The binder covers a mostly helical face of a rhodanese-like domain-containing protein from Deinococcus irradiatisoli, where leucine, valine and phenylalanine side chains lie among several arginines and a glutamate.

Target sequence: MRPEAATPPNTGPLDWGVLPDPNLLIVDLRAETLRGAEPLSALLPNPSRAVSLAEIEEGQHGLTPADGPLILICERGVRSTLAARFLRADGLEATAFPGGVPALKKT

Starting minibinder, 74 residues: NSEEAEERMFSSGFMLSLINMLKDDVEKDPEMRRIAEKIRNGTASDYEKARFLTFAYRQDEEKVERELLKMLNQ

Co-folded model of the target and the binder:
């Protein structure tokens, strides 16, 4: 059996301006004020979950392999890059979205 | 792209530059002093490197980002 869902997720390196696979969970690292001012739901169809870099560093994130491959987004890409490294150390598949939220608007 | 930026962030050159730029902040923190020495010696784990970078970002986010952009343009 070769189901259509076998198409590999878009979890490899991301280019500027290329949108992530809409089925992947987005981890939003931005502070509440920025999340409220510009919700990801207005920019992307993906499900999203707010988790801070501090929570990820401490292992207090609640993310598991069952959540699937993860895309990390922040303001500029630095926090998401760090978060992705921590999540990979926890055994998760995680990729940082380069350039953060401003890069989403360049598409 | 994210791969190039991540490779640069975890490069020894970038981390050594940050240790120098944030020397006073590193000196005040015993754990960061320990990790900085391991970075200088090339023995820091990926986890320890991520912890140091997170510490550096917390001290001065703008300075870290300026240095990263500078090194990506080299």
């Amino acid at each position: 059996m070769r189901p259509e869902a076998a198409t590999p997720p878009n979890t490899g390196p991301l280019d500027w301006g290329v949108l992530p696979d809409p089925n992947l969970l987005i981890v939003d690292l931005r502070a509440e004020t920025l999340r409220g001012a510009e919700p990801l739901s207005a920019l992307l169809p993906n499900p999203s979950r707010a988790v801070s870099l501090a929570e990820i560093e401490e292992g207090q994130h609640g993310l598991t392999p069952a959540d699937g491959p993860l895309i990390l987004i922040c303001e500029r890409g630095v926090r998401s890059t760090l978060a992705a490294r921590f999540l990979r150390a926890d055994g998760l598949e995680a990729t940082a979205f380069p350039g953060g939220v401003p890069a989403l608007k360049k598409t | 792209n994210s791969e190039e930026a991540e490779e640069r962030m975890f490069s020894s050159g970038f981390m050594l530059s940050l240790i120098n730029m944030l020397k006073d902040d590193v000196e005040k923190d015993p754990e960061m002093r320990r990790i900085a020495e391991k970075i200088r010696n090339g023995t820091a784990s990926d986890y320890e490197k991520a912890r140091f970078l997170t510490f550096a970002y917390r001290q001065d986010e703008e300075k870290v980002e300026r240095e990263l952009l500078k090194m990506l343009n080299q």

All structures and binding effects here are model predictions, not experimental findings. Each trial alters the template, meaning the best design so far. Substitutions are always in the binder, and the residues they contact belong to the target.

## Trial 1

E6D and F10Y alter the first helix, and Y47F the fourth. The starting design has no reliable pose, so their original contacts are unknown. Against this template, the variant ranks lower for predicted binding. It also lacks a reliable pose, leaving no contacts to explain the drop.

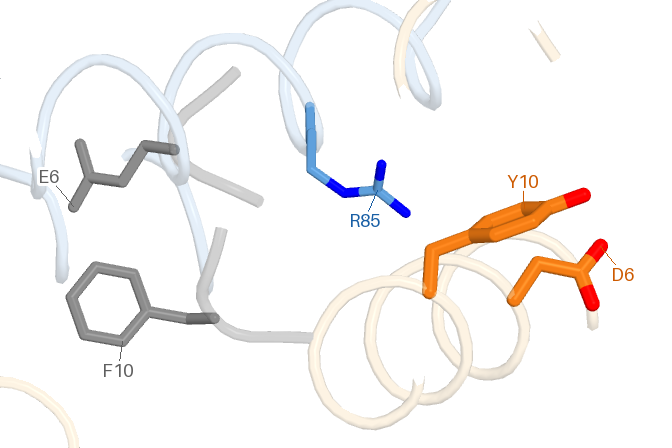
E6D and F10Y near target R85, with the old binder laid onto the new pose, old side chains in gray, new ones in orange and target residues in blue. These views use one predicted model apiece and draw its polar contacts as dashes; the text goes by what most predictions agree on, which may be fewer bonds.

## Trial 2

T54A and Y57F in helix 4 accompany R66D in helix 5, again with no known prior contacts. The prediction places the variant above the template, and all three carry forward. A defined pose appears: A54 sits against target E57 and F86, F57 against L53, V78, R79 and L82, and D66 forms a salt bridge with R76. Shedding hydroxyls near nonpolar surface and reversing a charge beside arginine could each help.

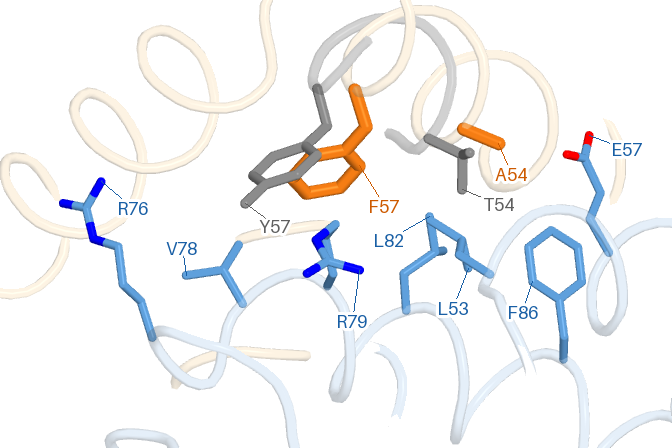
Y57F and T54A with target L53, E57, V78, R79, L82 and F86.

## Trial 3

E6L removes salt bridges to target R85 and R88 and packing on T81. A50E replaces an alanine against F86, and E65K reverses a charge paired with R76. The predicted effect is strongly unfavorable. The pose becomes uncertain, plausibly because two acids serving the target's arginines disappear together.

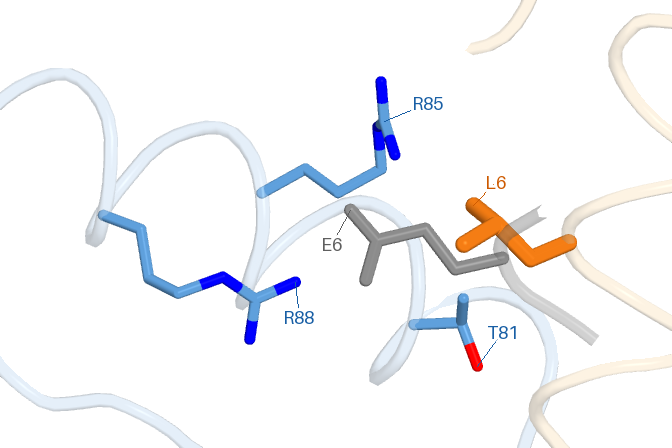
E6L with target T81, R85 and R88.

## Trial 4

E65D shortens an acid that lies against target V78 and pairs with R76. This variant is predicted to bind worse. No dependable pose remains, suggesting that glutamate's extra reach matters in this template.

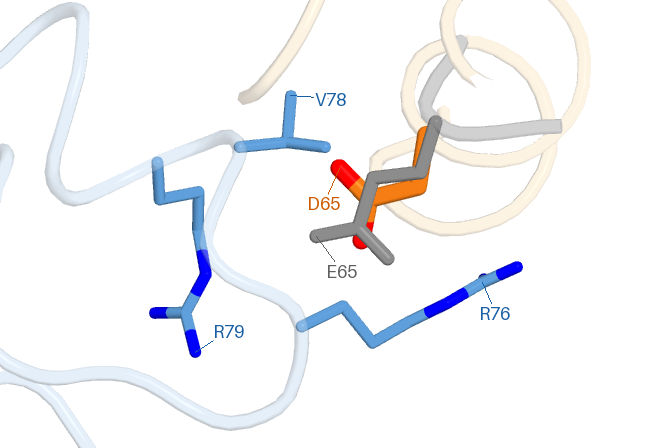
E65D with target R76, V78 and R79.

## Trial 5

E62Y replaces a helix 5 glutamate that only grazes target R76. The variant ranks about equally with the template for predicted binding and is not kept. The ring rests on R76, but this added contact apparently gains little.

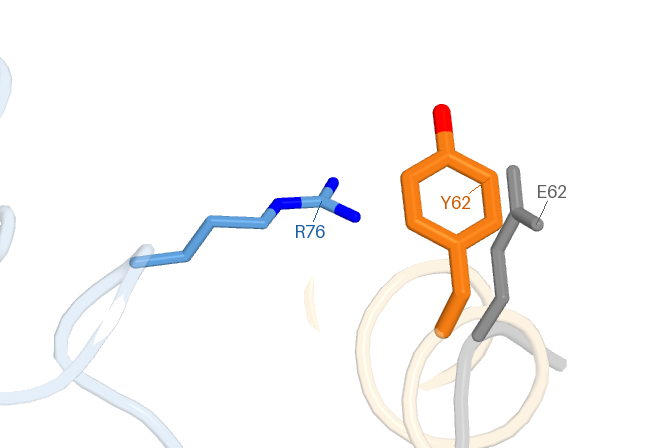
E62Y with target R76.

## Trial 6

D46N neutralizes a helix 4 aspartate paired with target R85. Predicted binding falls below the template's. Asparagine hardly reaches R85, and since its size is nearly the same, the missing charge is the likely cause.

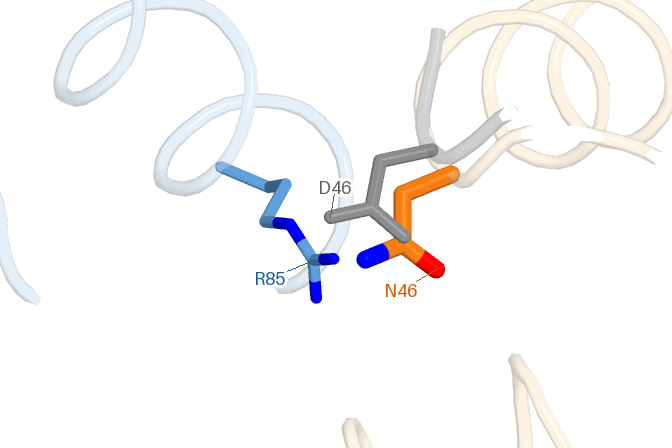
D46N with target R85.

## Trial 7

A50M enlarges the alanine against target F86, and E65D shortens the acid paired with R76. M15L and M71F change residues with no stable target contact. The combination is predicted to be favorable and becomes the template.

M50 spans target L82, R85 and F86, and binder Y47 now meets F86. D65 touches R76 and V78 without the salt bridge, binder L69 loses V78, and L15 and F71 stay off the interface. Since E65D alone was unfavorable, methionine's broader packing is a plausible source of the gain, though it is not isolated.

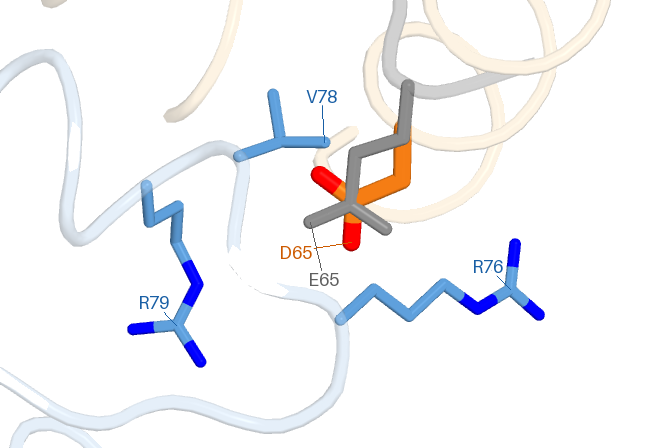
E65D with target R76, V78 and R79.

## Trial 8

R51Q replaces a helix 4 arginine that brushes target E57 and F86. The modelled interface binds worse. Glutamine makes no lasting contact, so a loose attraction to E57 may have been useful.

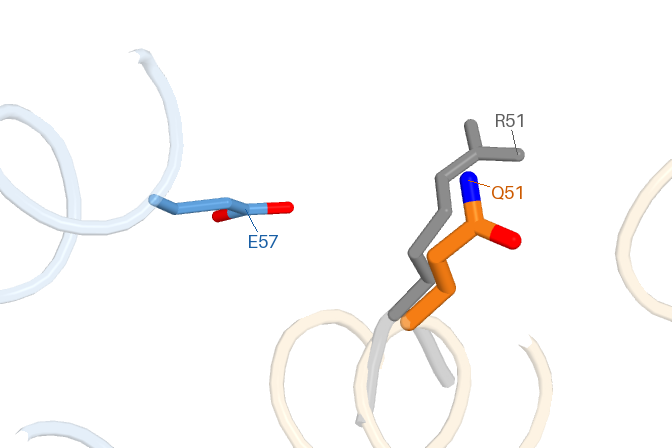
R51Q with target E57.

## Trial 9

L68F changes a helix 5 leucine resting on target V78. The variant ranks higher for predicted binding and becomes the template. F68 still meets V78 and binder L69 regains it, while Y47 loses its packing on F86. The larger ring probably improves the nonpolar enclosure of the valine.

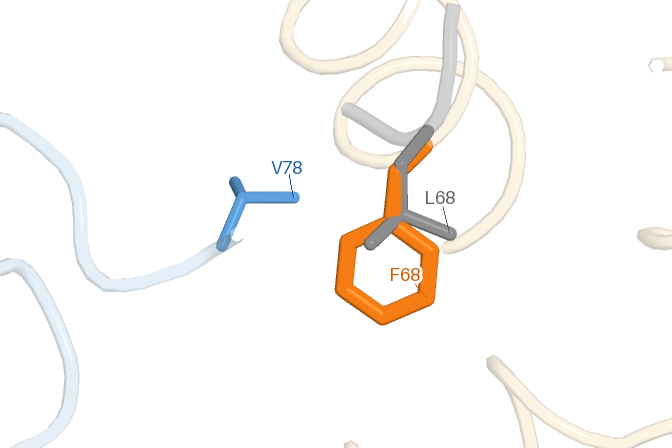
L68F with target V78.

## Trial 10

S2F replaces a serine hydrogen-bonded to the backbone of target L14. F57E puts an acid in place of the ring contacting L53, V78, R79 and L82. The prediction is roughly level with the template, which stays.

F2 lies across target T81, R88, T95 and A96. Binder E57 retains only L53 and R79, and binder D65 loses the R76 salt bridge it has in the current template. Gains and losses may cancel, but neither substitution is tested alone.

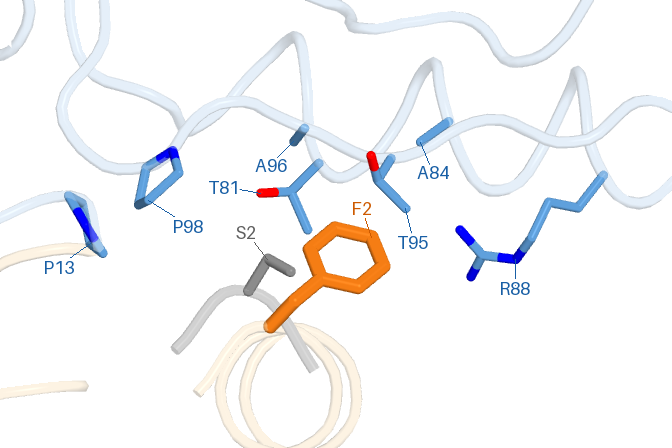
S2F with target T81, R88, T95 and A96.

## Trial 11

N1K and E3K alter residues lying against target D15 and P13, while D65Y replaces an acid that pairs with R76 and touches V78. The predicted effect is unfavorable, and the template stands.

Both lysines make little or no contact. Y65 keeps the packing without the charge, although binder E62 picks up R76 and Y47 meets F86. Binder M9, A54 and F57 lose target L82, E57 and L53 respectively, so looser central packing may contribute.

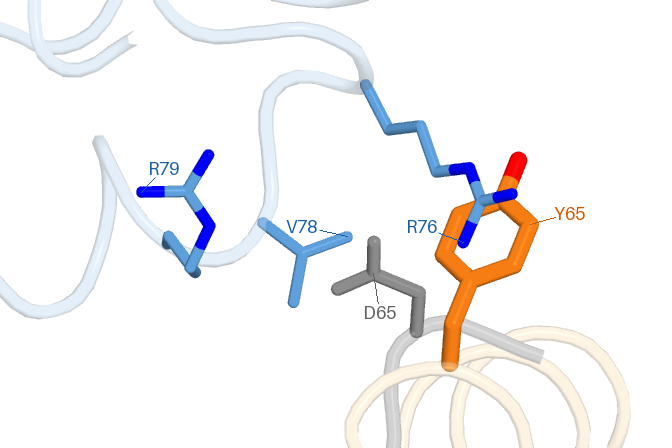
D65Y with target R76, V78 and R79.

## Trial 12

Y47I replaces a tyrosine at the fringe of target F86, and E61Y replaces a glutamate salt-bridged to R79. The variant is predicted to bind better, and both carry forward. I47 has no persistent contact, while Y61 lies against R79. An aromatic ring can pair well with arginine and may compensate for the lost bridge, but either substitution could supply the gain.

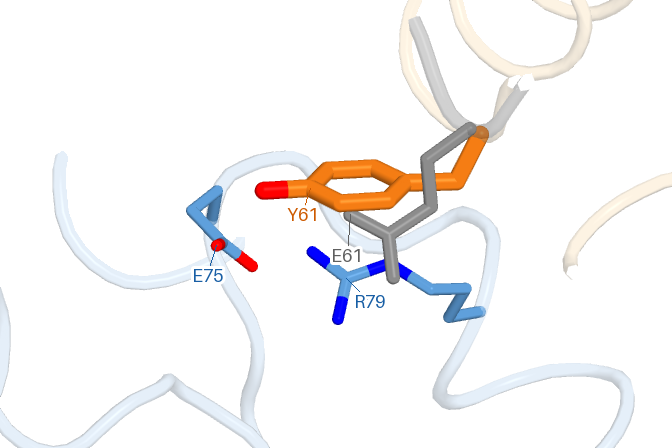
E61Y with target E75 and R79.

## Trial 13

M50E puts an acid where methionine covers target L82, R85 and F86. The variant ranks below the template for predicted binding. E50 keeps R85 and F86 and adds a salt bridge to R85, but loses L82. The bridge apparently cannot repay the lost packing and the cost of placing charge beside nonpolar residues.

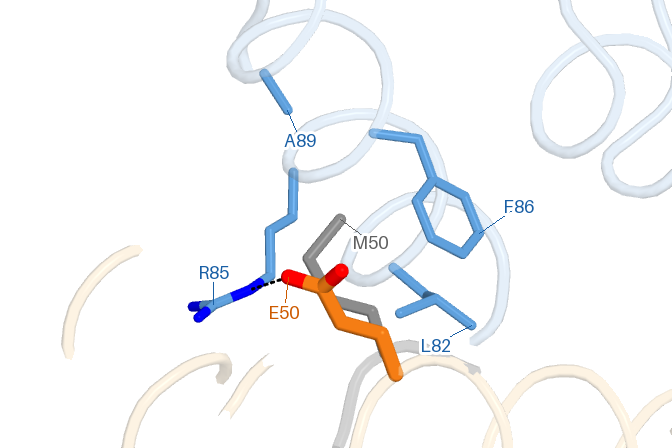
M50E with target L82, R85, F86 and A89.

## Trial 14

A54E enlarges the alanine against target E57 and F86, E62Y changes the acid grazing R76, and L69A trims a leucine on R76 and V78. The prediction puts the variant far below the template.

Binder E54 brings negative charge close to target E57, Y62 makes no stable contact, and A69 loses V78 and hardly meets R76. E62Y was neutral earlier, so repulsion and lost packing are the likelier causes.

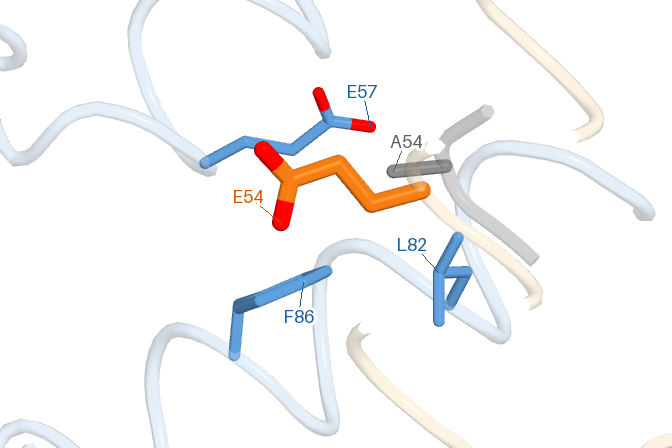
A54E with target E57, L82 and F86.

## Trial 15

M50Y replaces the methionine on target L82, R85 and F86, and D65N neutralizes an acid that pairs with R76 and touches V78. Together they are predicted to be strongly unfavorable. No reliable pose survives. A rigid ring may fit poorly at 50, the charge at 65 may be missed, or both.

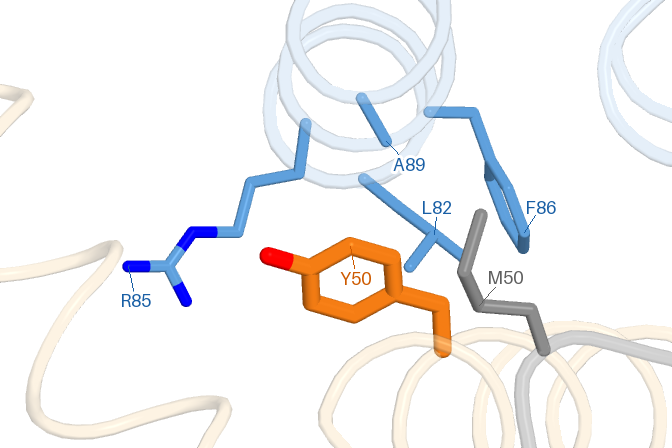
M50Y with target L82, R85, F86 and A89.

## Trial 16

S2D changes a serine skimming target T95, A96 and P98, and M50L the methionine on L82, R85 and F86. R58F removes a salt bridge to E57, and Y61M replaces the ring on R79. Binding is predicted to be much worse.

D2 remains marginal, L50 misses L82, F58 rests on target A54 and E57, and M61 still meets R79. Shorter reach at 50 and the lost charge pair are plausible costs that cannot be separated here.

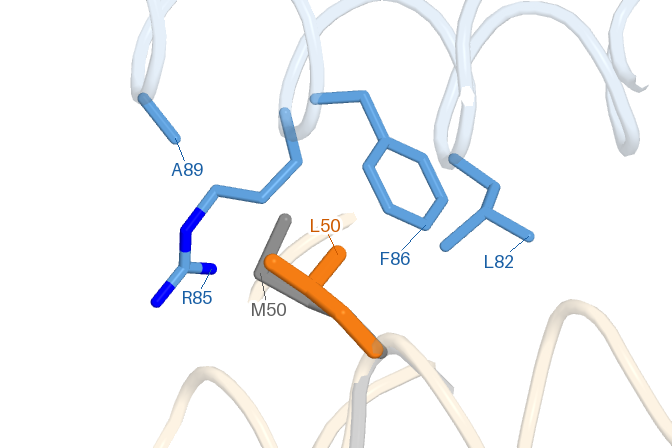
M50L with target L82, R85, F86 and A89.

## Trial 17

S2T alters the same peripheral serine, D46E lengthens the acid paired with target R85, and F57Y adds a hydroxyl to the ring on L53, V78, R79 and L82. The variant ranks far lower for predicted binding.

T2 just brushes A96, E46 keeps its bridge, and Y57 loses V78. The hydroxyl may disturb the ring's fit, consistent with trial 2, but the contacts do not fully explain so large a drop.

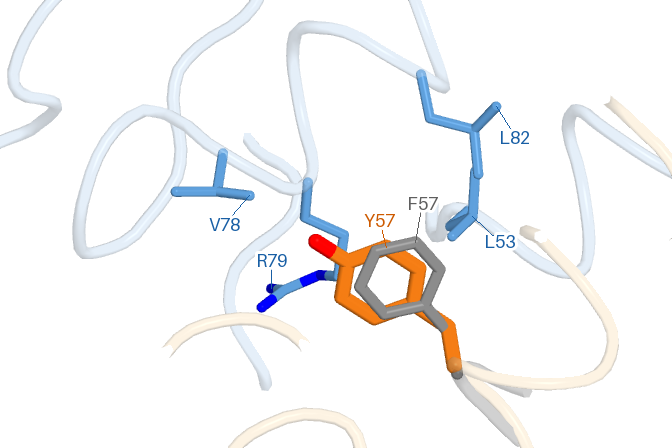
F57Y with target L53, V78, R79 and L82.

## What the target wants

The best design comes from trial 12 and carries M15L, Y47I, A50M, T54A, Y57F, E61Y, E65D, R66D, L68F and M71F. It has a confidently modelled interface and is predicted to bind far better than the start.

Final sequence: NSEEAEERMFSSGFLLSLINMLKDDVEKDPEMRRIAEKIRNGTASDIEKMRFLAFAFRQDYEKVDDEFLKFLNQ

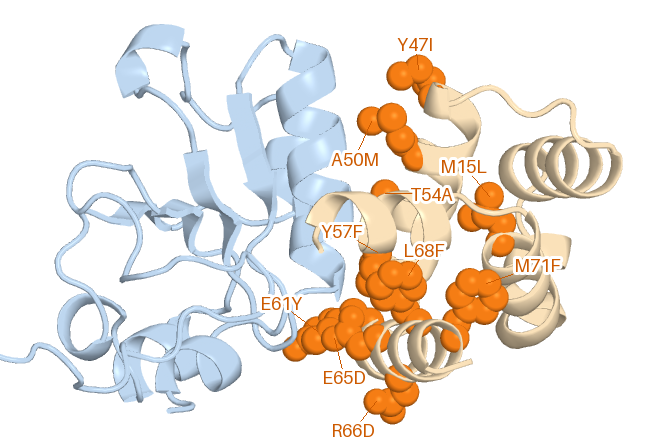
The final complex, with the target in pale blue, the binder in pale orange and side chains that differ from the start as orange spheres.

The predictions favor nonpolar cover over target V78, L82 and F86, supplied by binder M9, F10, M50, L53, F57, F68 and L69. Single substitutions support phenylalanine over leucine at 68 and methionine over glutamate at 50. Combined ones suggest a small residue at 54, phenylalanine at 57 and tyrosine at 61, against target R79.

Around this center, they favor complementary charges: binder E6 for target R85 and R88, D46 for R85, D65 and D66 for R76, and R58 for E57, with R51 nearby. The best acid length at 65 may depend on its surroundings.

The changes to avoid, by these predictions, are neutralizing D46, replacing R51 with glutamine and trading the packing at 50 for a salt bridge. Less certainly, they also disfavor an acid facing target E57, loss of the acids at 6 or 65, and reduced cover over V78.